Engineer: The target is a phosphopantetheine-binding protein from Pseudomonadota, possibly just one domain of it: MNETVLLRCIGKTAPYISSFSLDDRFVDLDFDSLRFIQLIVQLEHALGVEFDDEKLNPTSFERIGDLLAYLETLTPSAASAPEKNSLGQDQ

The starting binder is a nanobody, numbered sequentially along its chain: QVQLVESGGGLVQSGDSLRLSCTASGRTGPMLDVGWYRQAPGKRRELVADILDNGVTIYADSVKGRFTISRDNTKDTVYLQMNSLKPEDTAVYYCNAEIEGLEPDYWGKGTQVTVSS

A model of the two together, with the target as the first chain:
């Protein structure tokens, strides 16, 4: 499940957060830009997806649940991440 | 052959408490990341609580403050303490675990929790 993968990646990337939920805001979790990029790399590896360039910033997502919703757009059960290498261009 | 075994479910009244247990059988490696999920009839399975190998805990908003996930490494067991139960907590509760050296994650068969009003 994308939710399980996301939450576990967050907990492993930011172990100083002793407890959290989907409704928590990234601003309250002290993610800096480097840690957020590390999270994205882990998610891309675990889910086989590629983020849009404009989404590589922690300010792109208010809450953890918003990031989950974005991941659902990238992995709708059978998403083909390699086909959209640059995203937004099919042919 | 690895199986996850859930126990502790039952029928209780609103306001009661239950404690669920999850343990692995038929193997020697420890459970690492362990989560509790639930599914009510006609609804999607949802995360309830998760405990990571590094000790981080994660909760669904609907159970924060009422449920507590914990681990006893000496028994290789993960618990879900469910307090102040509500009829909306009625579901089959499933354990999901990553087990060291094995892929993919494992699921238990589930335990029924029923909360009457």
């Amino acid at each position: 499940m994308n939710e399980t993968v996301l939450l576990r990646c967050i907990g492993k990337t930011a172990p100083y957060i002793s407890s959290f939920s989907l409704d928590d805001r990234f601003v309250d979790l002290d993610f800096d830009s480097l840690r957020f990029i590390q999270l994205i790399v882990q998610l891309e590896h675990a889910l086989g997806v590629e983020f849009d360039d404009e989404k590589l910033n922690p300010t792109s997502f208010e809450r953890i649940g918003d990031l989950l919703a974005y991941l659902e757009t990238l992995t709708p059960s059978a998403a083909s991440a390699p086909e959209k290498n640059s995203l937004g261009q099919d042919q | 052959q690895v199986q996850l075994v859930e126990s502790g479910g039952g029928l209780v009244q609103s306001g009661d408490s239950l404690r669920l247990s999850c343990t692995a059988s038929g193997r020697t490696g420890p459970m690492l990341d362990v989560g509790w999920y639930r599914q009510a009839p006609g609804k999607r399975r949802e995360l309830v609580a998760d405990i990571l190998d590094n000790g981080v805990t994660i909760y669904a908003d609907s159970v924060k403050g009422r449920f507590t996930i914990s681990r006893d490494n000496t028994k290789d067991t993960v618990y879900l303490q469910m307090n102040s139960l509500k009829p909306e907590d009625t579901a089959v509760y499933y354990c999901n675990a990553e087990i060291e050296g094995l892929e993919p994650d494992y699921w238990g068969k589930g335990t029924q929790v029923t909360v009457s009003s």

How does it sit?

Analyst: All structures and binding outcomes here are computed, not measured. The binder covers a target helix and an adjoining loop. Its Asp50 and Asp105 form salt bridges with the target's Arg8, and its Asp33 and Glu98 with the target's Lys12. In CDR2, Leu52, Val56 and Ile58 pack against a patch including the target's Leu7, Gly11, Pro15 and Phe20, while Thr57 and Tyr59 pair backbones with the target loop at Ser18 and Phe20.

Engineer: Which way does predicted affinity move with D50S and I58L, both in CDR2?

Analyst: Sharply downward. There is no reliable pose to inspect. Serine cannot replace Asp50's salt bridge to the target's Arg8, and leucine reshapes the side chain resting on target Leu7 and Phe20. Either could be responsible.

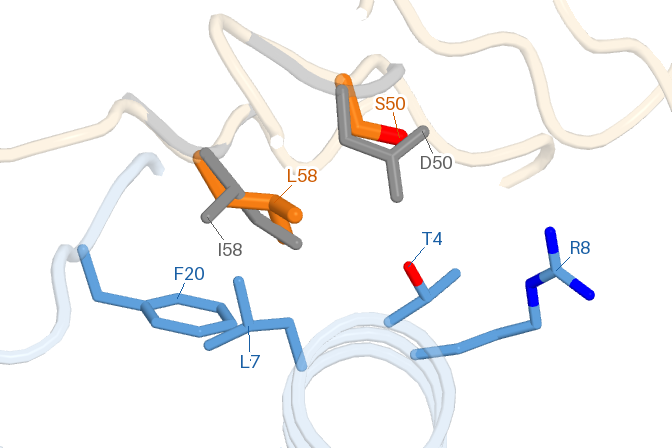
I58L and D50S near Leu7, Arg8 and Phe20, with old side chains gray, new ones orange and target residues blue. Each close-up shows one of several predicted models, with close polar atoms joined by dashes; the description keeps to bonds found in a majority of the models.

Engineer: Would D33L, in CDR1, hurt how the binder sticks?

Analyst: Yes, it's predicted to hurt. Leucine packs against the target's Arg8 and Lys12, but the salt bridge to Lys12 is gone, and binder Tyr37 loses contact with target Met1. Nonpolar packing seems a poor substitute beside these positive charges.

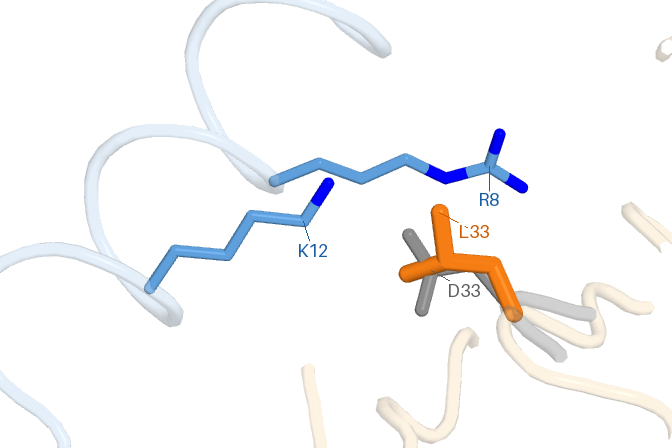
D33L beside the target's Arg8 and Lys12.

Engineer: Should D33E be considered a gain-of-binding mutation?

Analyst: No, it loses predicted binding, and its placement is uncertain. Glutamate keeps the negative charge but is one carbon longer, so the position of that charge relative to the target's Arg8 and Lys12 may matter too.

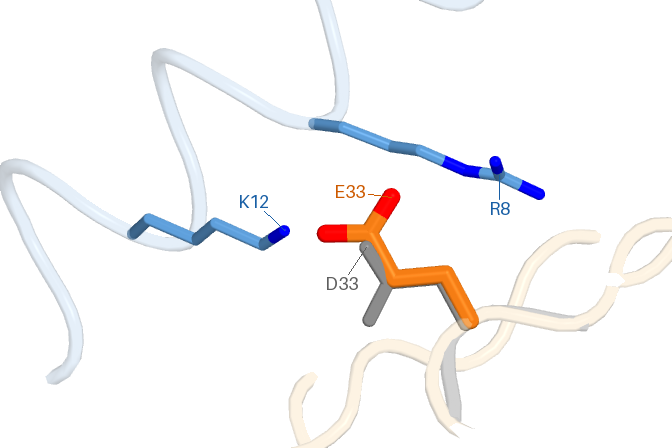
D33E laid onto the earlier pose, with the target's Arg8 and Lys12.

Engineer: Where does affinity go with L52P in CDR2 plus D105E in CDR3?

Analyst: Far down, in the prediction, with no dependable pose. Leu52 lies on the target's Arg8 and Gly11, and proline could shrink that contact or distort the backbone. Lengthening Asp105 could also upset its salt bridge to Arg8. This candidate cannot separate the two.

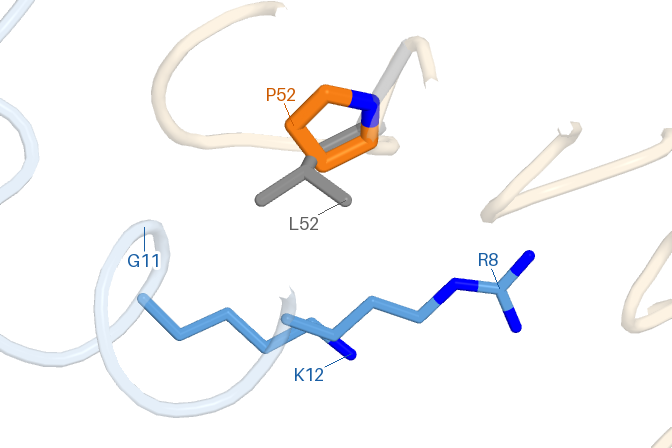
L52P laid onto the earlier pose, with the target's Arg8, Gly11 and Lys12.

Engineer: Would D33Y weaken the hold on the target?

Analyst: Yes, it's expected to. Tyrosine packs on the target's Arg8 and Lys12 and hydrogen-bonds to Lys12, but a neutral bond apparently doesn't repay the lost salt bridge. Binder Tyr37 also leaves target Met1, and binder Thr57 loses its backbone hydrogen bond to target Ser19.

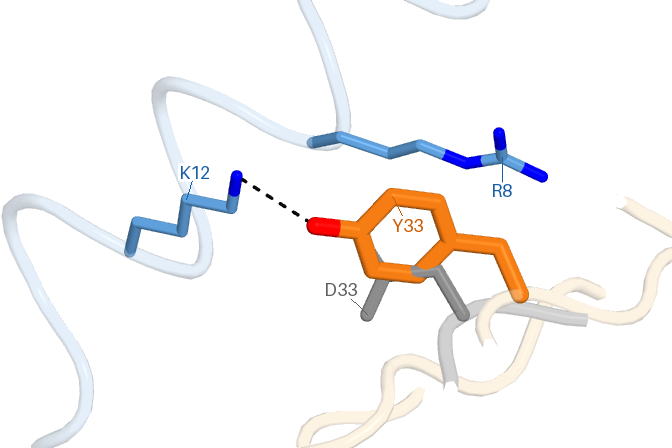
D33Y next to the target's Arg8 and Lys12.

Engineer: Do T57K and I58P, in CDR2, count as a gain?

Analyst: Yes, the pair gains predicted binding and becomes the best design so far. Lys57 keeps the backbone pairing with the target's Ser18 and Phe20, and packs on Ser19 where threonine made hydrogen bonds. Pro58 covers target Leu7 and Phe20, as isoleucine did. Binder Val56, Tyr59 and Asp61 add contacts with target Ile17, Ser19 and the Asp23 backbone, respectively. CDR2 may be seated better, though neither mutation can be credited alone.

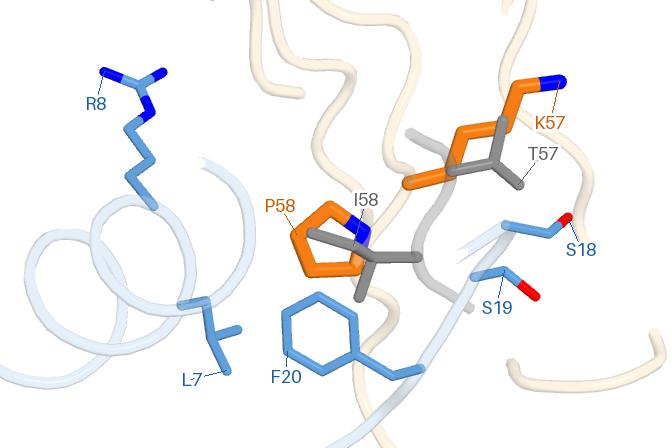
T57K and I58P with the target's Leu7, Ser18, Ser19 and Phe20.

Engineer: On that new design, which direction does V56I take affinity?

Analyst: Steeply downward, as modelled. Isoleucine touches the same target residues as valine, namely Gly11, Pro15, Ile17 and Phe20, while binder Lys57 stops packing on target Ser19. The contacts hardly explain so large a drop, though the extra carbon may crowd a snug site.

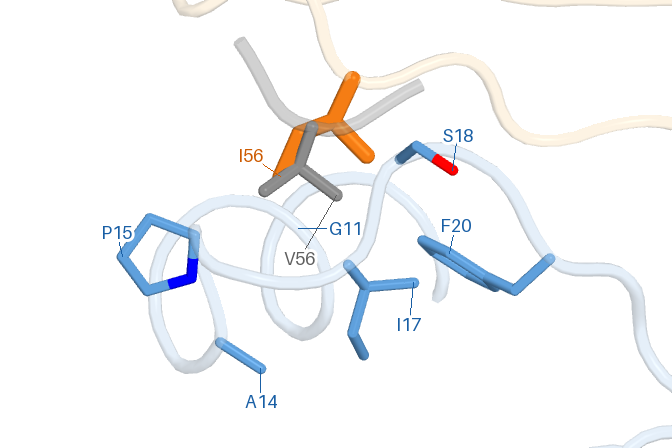
V56I among the target's Gly11, Pro15, Ile17 and Phe20.

Engineer: Would N54T together with V56I hurt?

Analyst: Yes, it's predicted to hurt badly, and no convincing pose emerges. Asn54, in CDR2, hydrogen-bonds to the backbone of target Gly11, which the shorter threonine might not reach. But V56I is already costly alone, so threonine's share is unknown.

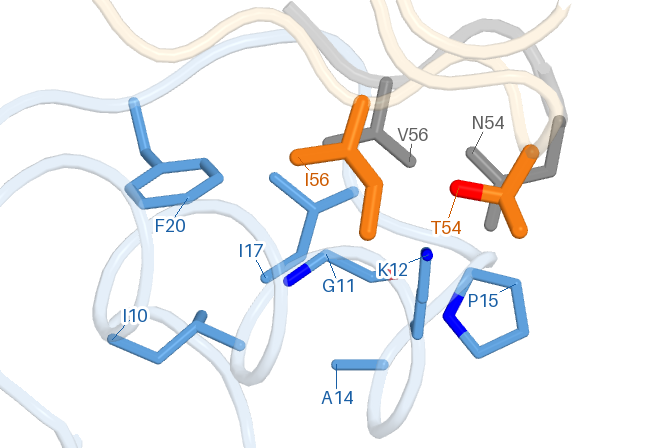
V56I and N54T laid onto the earlier pose, near the target's Gly11, Pro15, Ile17 and Phe20.

Engineer: Is P58L with D105E a gain-of-binding candidate?

Analyst: No, it loses a great deal of predicted binding. Leu58 still packs on the target's Leu7 and Phe20, but Glu105 finds no lasting partner where aspartate bridged to Arg8. New contacts from binder Asn96 to target Arg8 and binder Trp107 to target Pro82 don't compensate. The missing bridge is one possible cause, and leucine's shape is another.

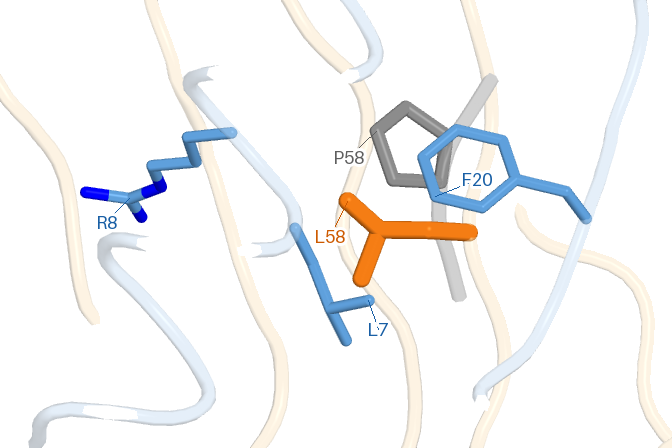
P58L beside the target's Leu7, Arg8 and Phe20.

Engineer: How does affinity respond to D33F plus Y59K?

Analyst: The prediction falls a long way, without a trustworthy pose. Phenylalanine cannot form Asp33's salt bridge to target Lys12, and lysine removes the CDR2 tyrosine that packs on target Ser19. Both changes could contribute.

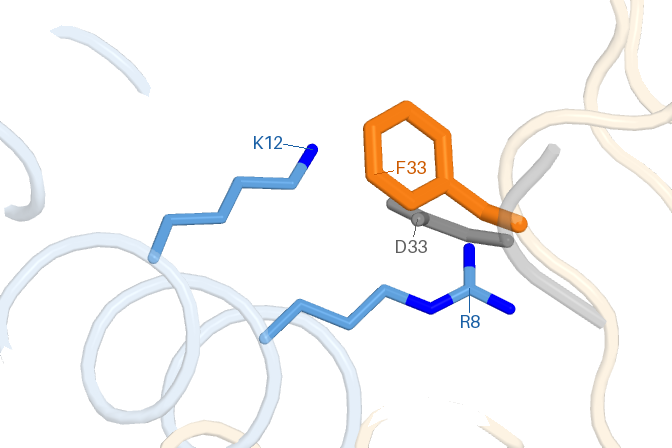
D33F laid onto the earlier pose, with the target's Arg8 and Lys12.

Engineer: Would L52M, with P104E in CDR3, hurt binding?

Analyst: No, it's predicted to help, and this is now the best design so far. Met52 packs on the target's Arg8, Gly11 and Lys12, as leucine did, and position 104 makes no persistent contact before or after. Binder Asp33 switches its salt bridge from Lys12 to Arg8, and binder Val56 loses target Ile17. Flexible methionine may fit the helix better, or glutamate may favor the positive patch from a distance; the contacts don't decide it.

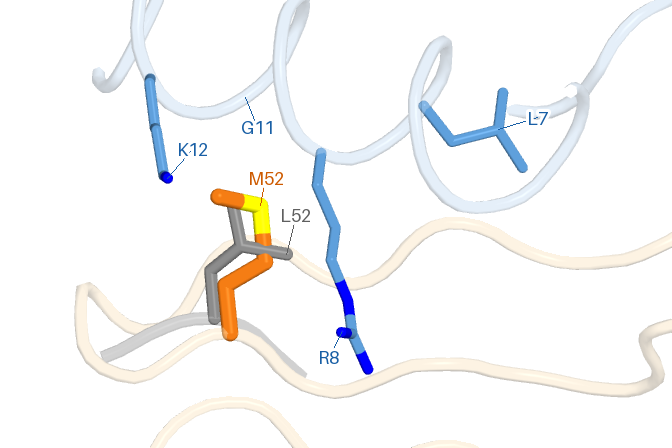
L52M against the target's Leu7, Arg8, Gly11 and Lys12.

Engineer: Building on that, should M52Y with N54I be called a gain?

Analyst: No, the predicted loss is large, and the binder has no settled placement. A rigid tyrosine may be too bulky where methionine lies against the target helix, and isoleucine's side chain cannot reproduce Asn54's hydrogen bond to target Gly11.

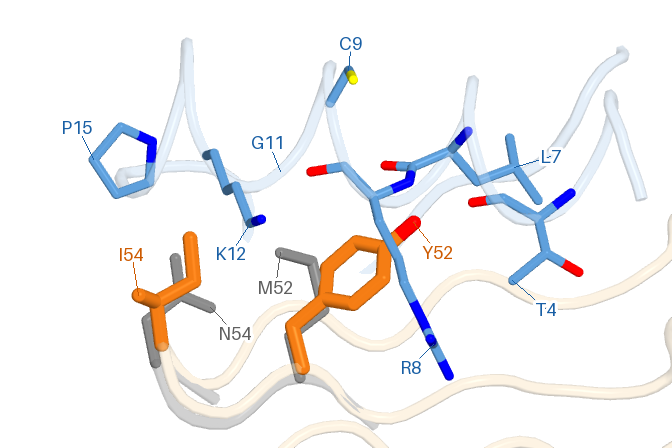
M52Y and N54I laid onto the earlier pose, near the target's Arg8, Gly11 and Lys12.

Engineer: Which way does affinity move with V34L in CDR1 and Y59K?

Analyst: Strongly downward, by prediction. Position 34 only grazes the target's Arg8 either way. Lys59 keeps its backbone bond to target Phe20 but loses tyrosine's packing on Ser19. Binder Lys57 gains a backbone hydrogen bond to Ser19, yet binder Asp33 loses its bridge to Arg8, and binder Lys64 its hydrogen bond to target Ser21. Both candidates with Y59K fare poorly, but neither isolates it.

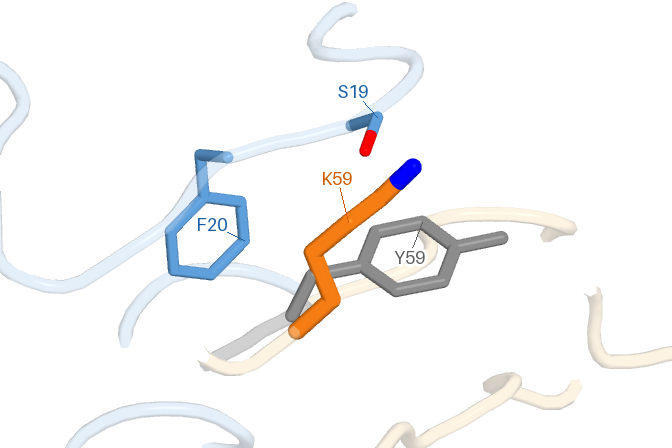
Y59K alongside the target's Ser19 and Phe20.

Engineer: Would G35A in CDR1, combined with D50S, do any harm?

Analyst: Yes, severe harm is predicted, and the pose is too uncertain to read. Gly35 only brushes the target's Arg8, though an added methyl could crowd it. Ser50 again removes a salt bridge to Arg8, which makes it a suspect, but it never appears alone.

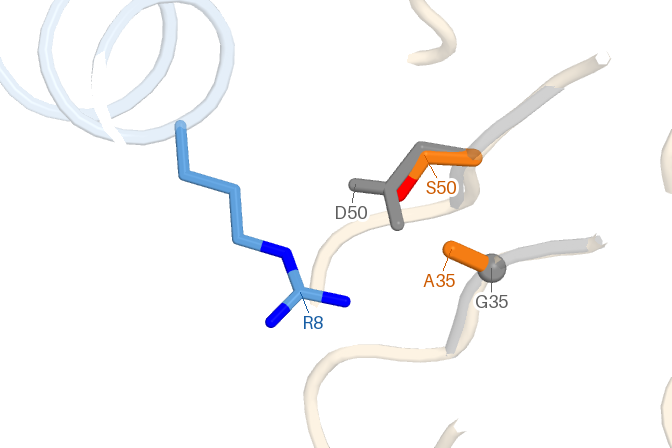
D50S and G35A laid onto the earlier pose, around the target's Arg8.

Engineer: Does D33A qualify as gain-of-binding?

Analyst: No, predicted binding drops heavily. Alanine still touches the target's Arg8 but cannot form the salt bridge. Binder Asn96 and Asp105 pick up bonds to Arg8, and binder Leu47 reaches target Leu7, without rescuing it. As the only mutation here, it suggests that Asp33's carboxylate is hard to replace.

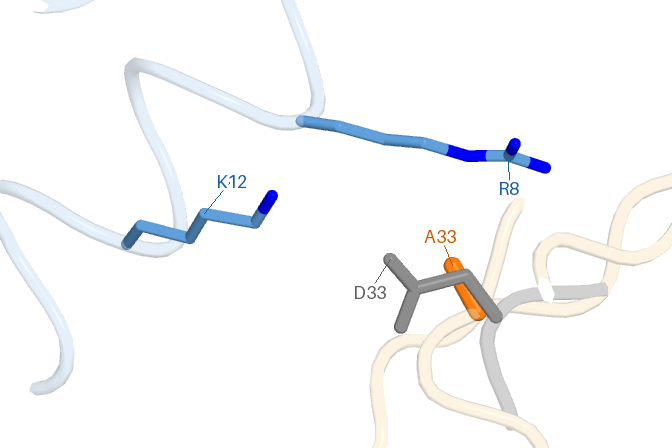
D33A near the target's Arg8 and Lys12.

Engineer: What direction does affinity take with D33H and D50Y?

Analyst: Far downward, as computed, with no credible pose. Both aspartates bridge to the target's Arg8 in the best design so far. Replacing them with rings removes that charge pairing and probably crowds the arginine.

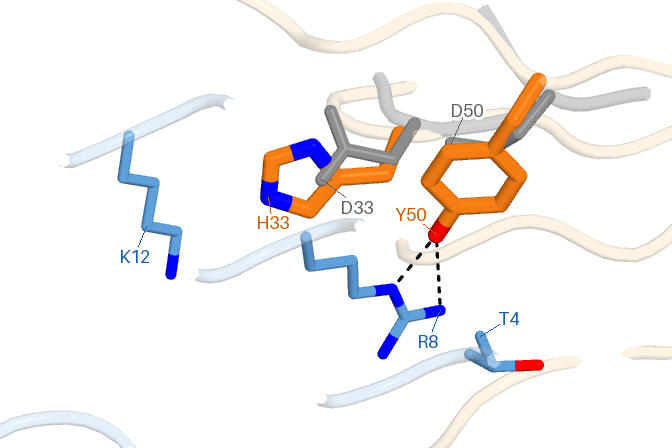
D50Y and D33H with the target's Thr4, Arg8 and Lys12.

Engineer: Would P58F hurt how it sticks?

Analyst: No, it should help, according to the prediction, and it becomes the best design so far. Phenylalanine keeps proline's contacts with the target's Leu7 and Phe20 and extends to Ser21 and Leu22. Binder Leu47, Asp50 and Met52 now pack on Leu7 too. Broader nonpolar coverage seems to outweigh the loss of hydrogen bonds from binder Asp61 and Lys64 to Ser21.

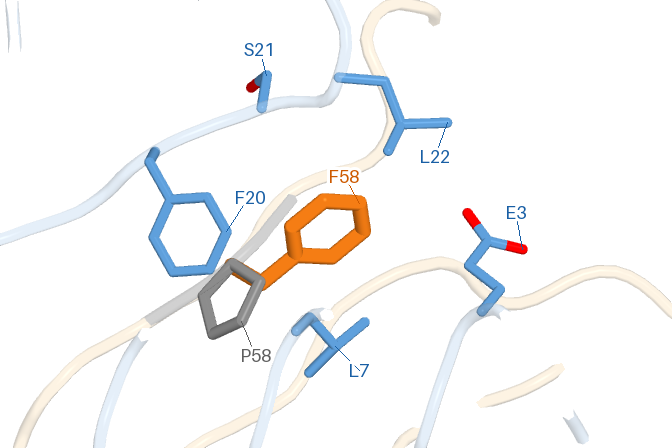
P58F with the old binder laid onto the new pose, among the target's Leu7, Phe20, Ser21 and Leu22.

Engineer: And from there, is V34T with F58I a gain?

Analyst: No, it loses much of its predicted binding, and the pose shifts. Thr34, like valine, scarcely meets the target's Arg8. Ile58 retains target Leu7 and Phe20 but no longer reaches Ser21 or Leu22. Binder Met52 gains target Lys12 and binder Asp61 regains Ser21, but the binder's Asp33 loses its bridge to Arg8, its Asp50 leaves Leu7, and its Leu47 leaves target Glu3. Losing the ring plausibly matters, though V34T may contribute.

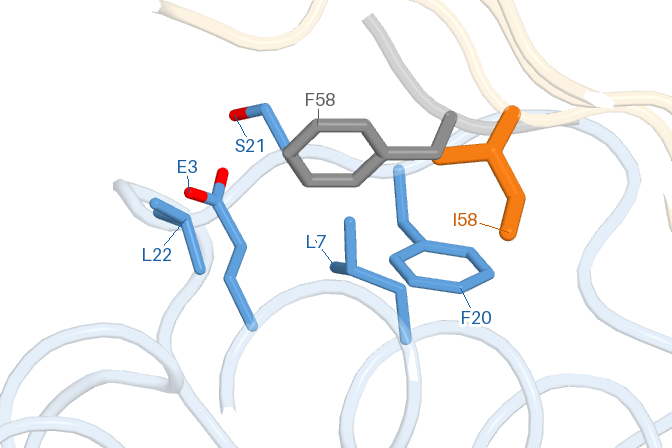
F58I with the target's Leu7, Phe20, Ser21 and Leu22.

Engineer: Which design is best overall?

Analyst: The P58F candidate, which carries L52M, T57K, I58F and P104E relative to the start. It is predicted to bind far better than the starting design, with a confidently modelled interface. Its sequence is: QVQLVESGGGLVQSGDSLRLSCTASGRTGPMLDVGWYRQAPGKRRELVADIMDNGVKFYADSVKGRFTISRDNTKDTVYLQMNSLKPEDTAVYYCNAEIEGLEEDYWGKGTQVTVSS

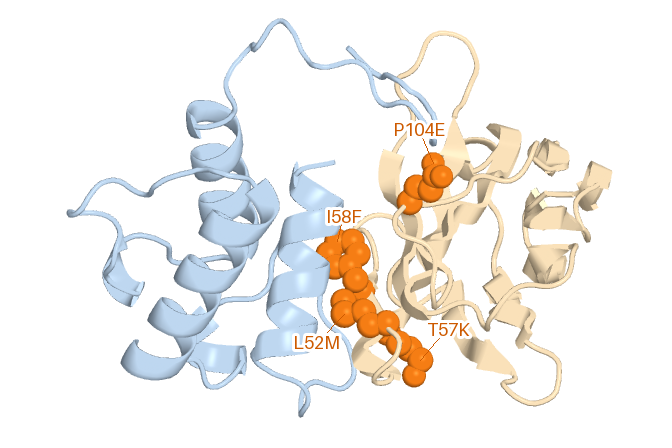
The final complex, with the target pale blue, the binder pale orange and side chains that differ from the start as orange spheres.

Engineer: So what does this target want from a binder?

Analyst: The predictions favor short acidic side chains around the target's Arg8, supplied by binder Asp33 and Asp50. At position 33, small, nonpolar, aromatic and longer acidic replacements all do worse. The case for Asp50 rests on paired mutations.

They also favor nonpolar packing sized to each site: phenylalanine at binder position 58 across target Leu7, Phe20 and Leu22, and valine at 56 between target Gly11, Pro15, Ile17 and Phe20. Methionine at 52 suits the helix in the model, although its benefit is never separated from Glu104's.

Finally, the favored designs keep the backbones of binder residues 57 and 59 paired with the target loop, Tyr59 against target Ser19, and Asn54 bonded to target Gly11. The predictions argue against removing either aspartate at Arg8 or enlarging Val56 even to isoleucine and, less firmly, against lysine at 59, glutamate at 105, and proline or tyrosine at 52.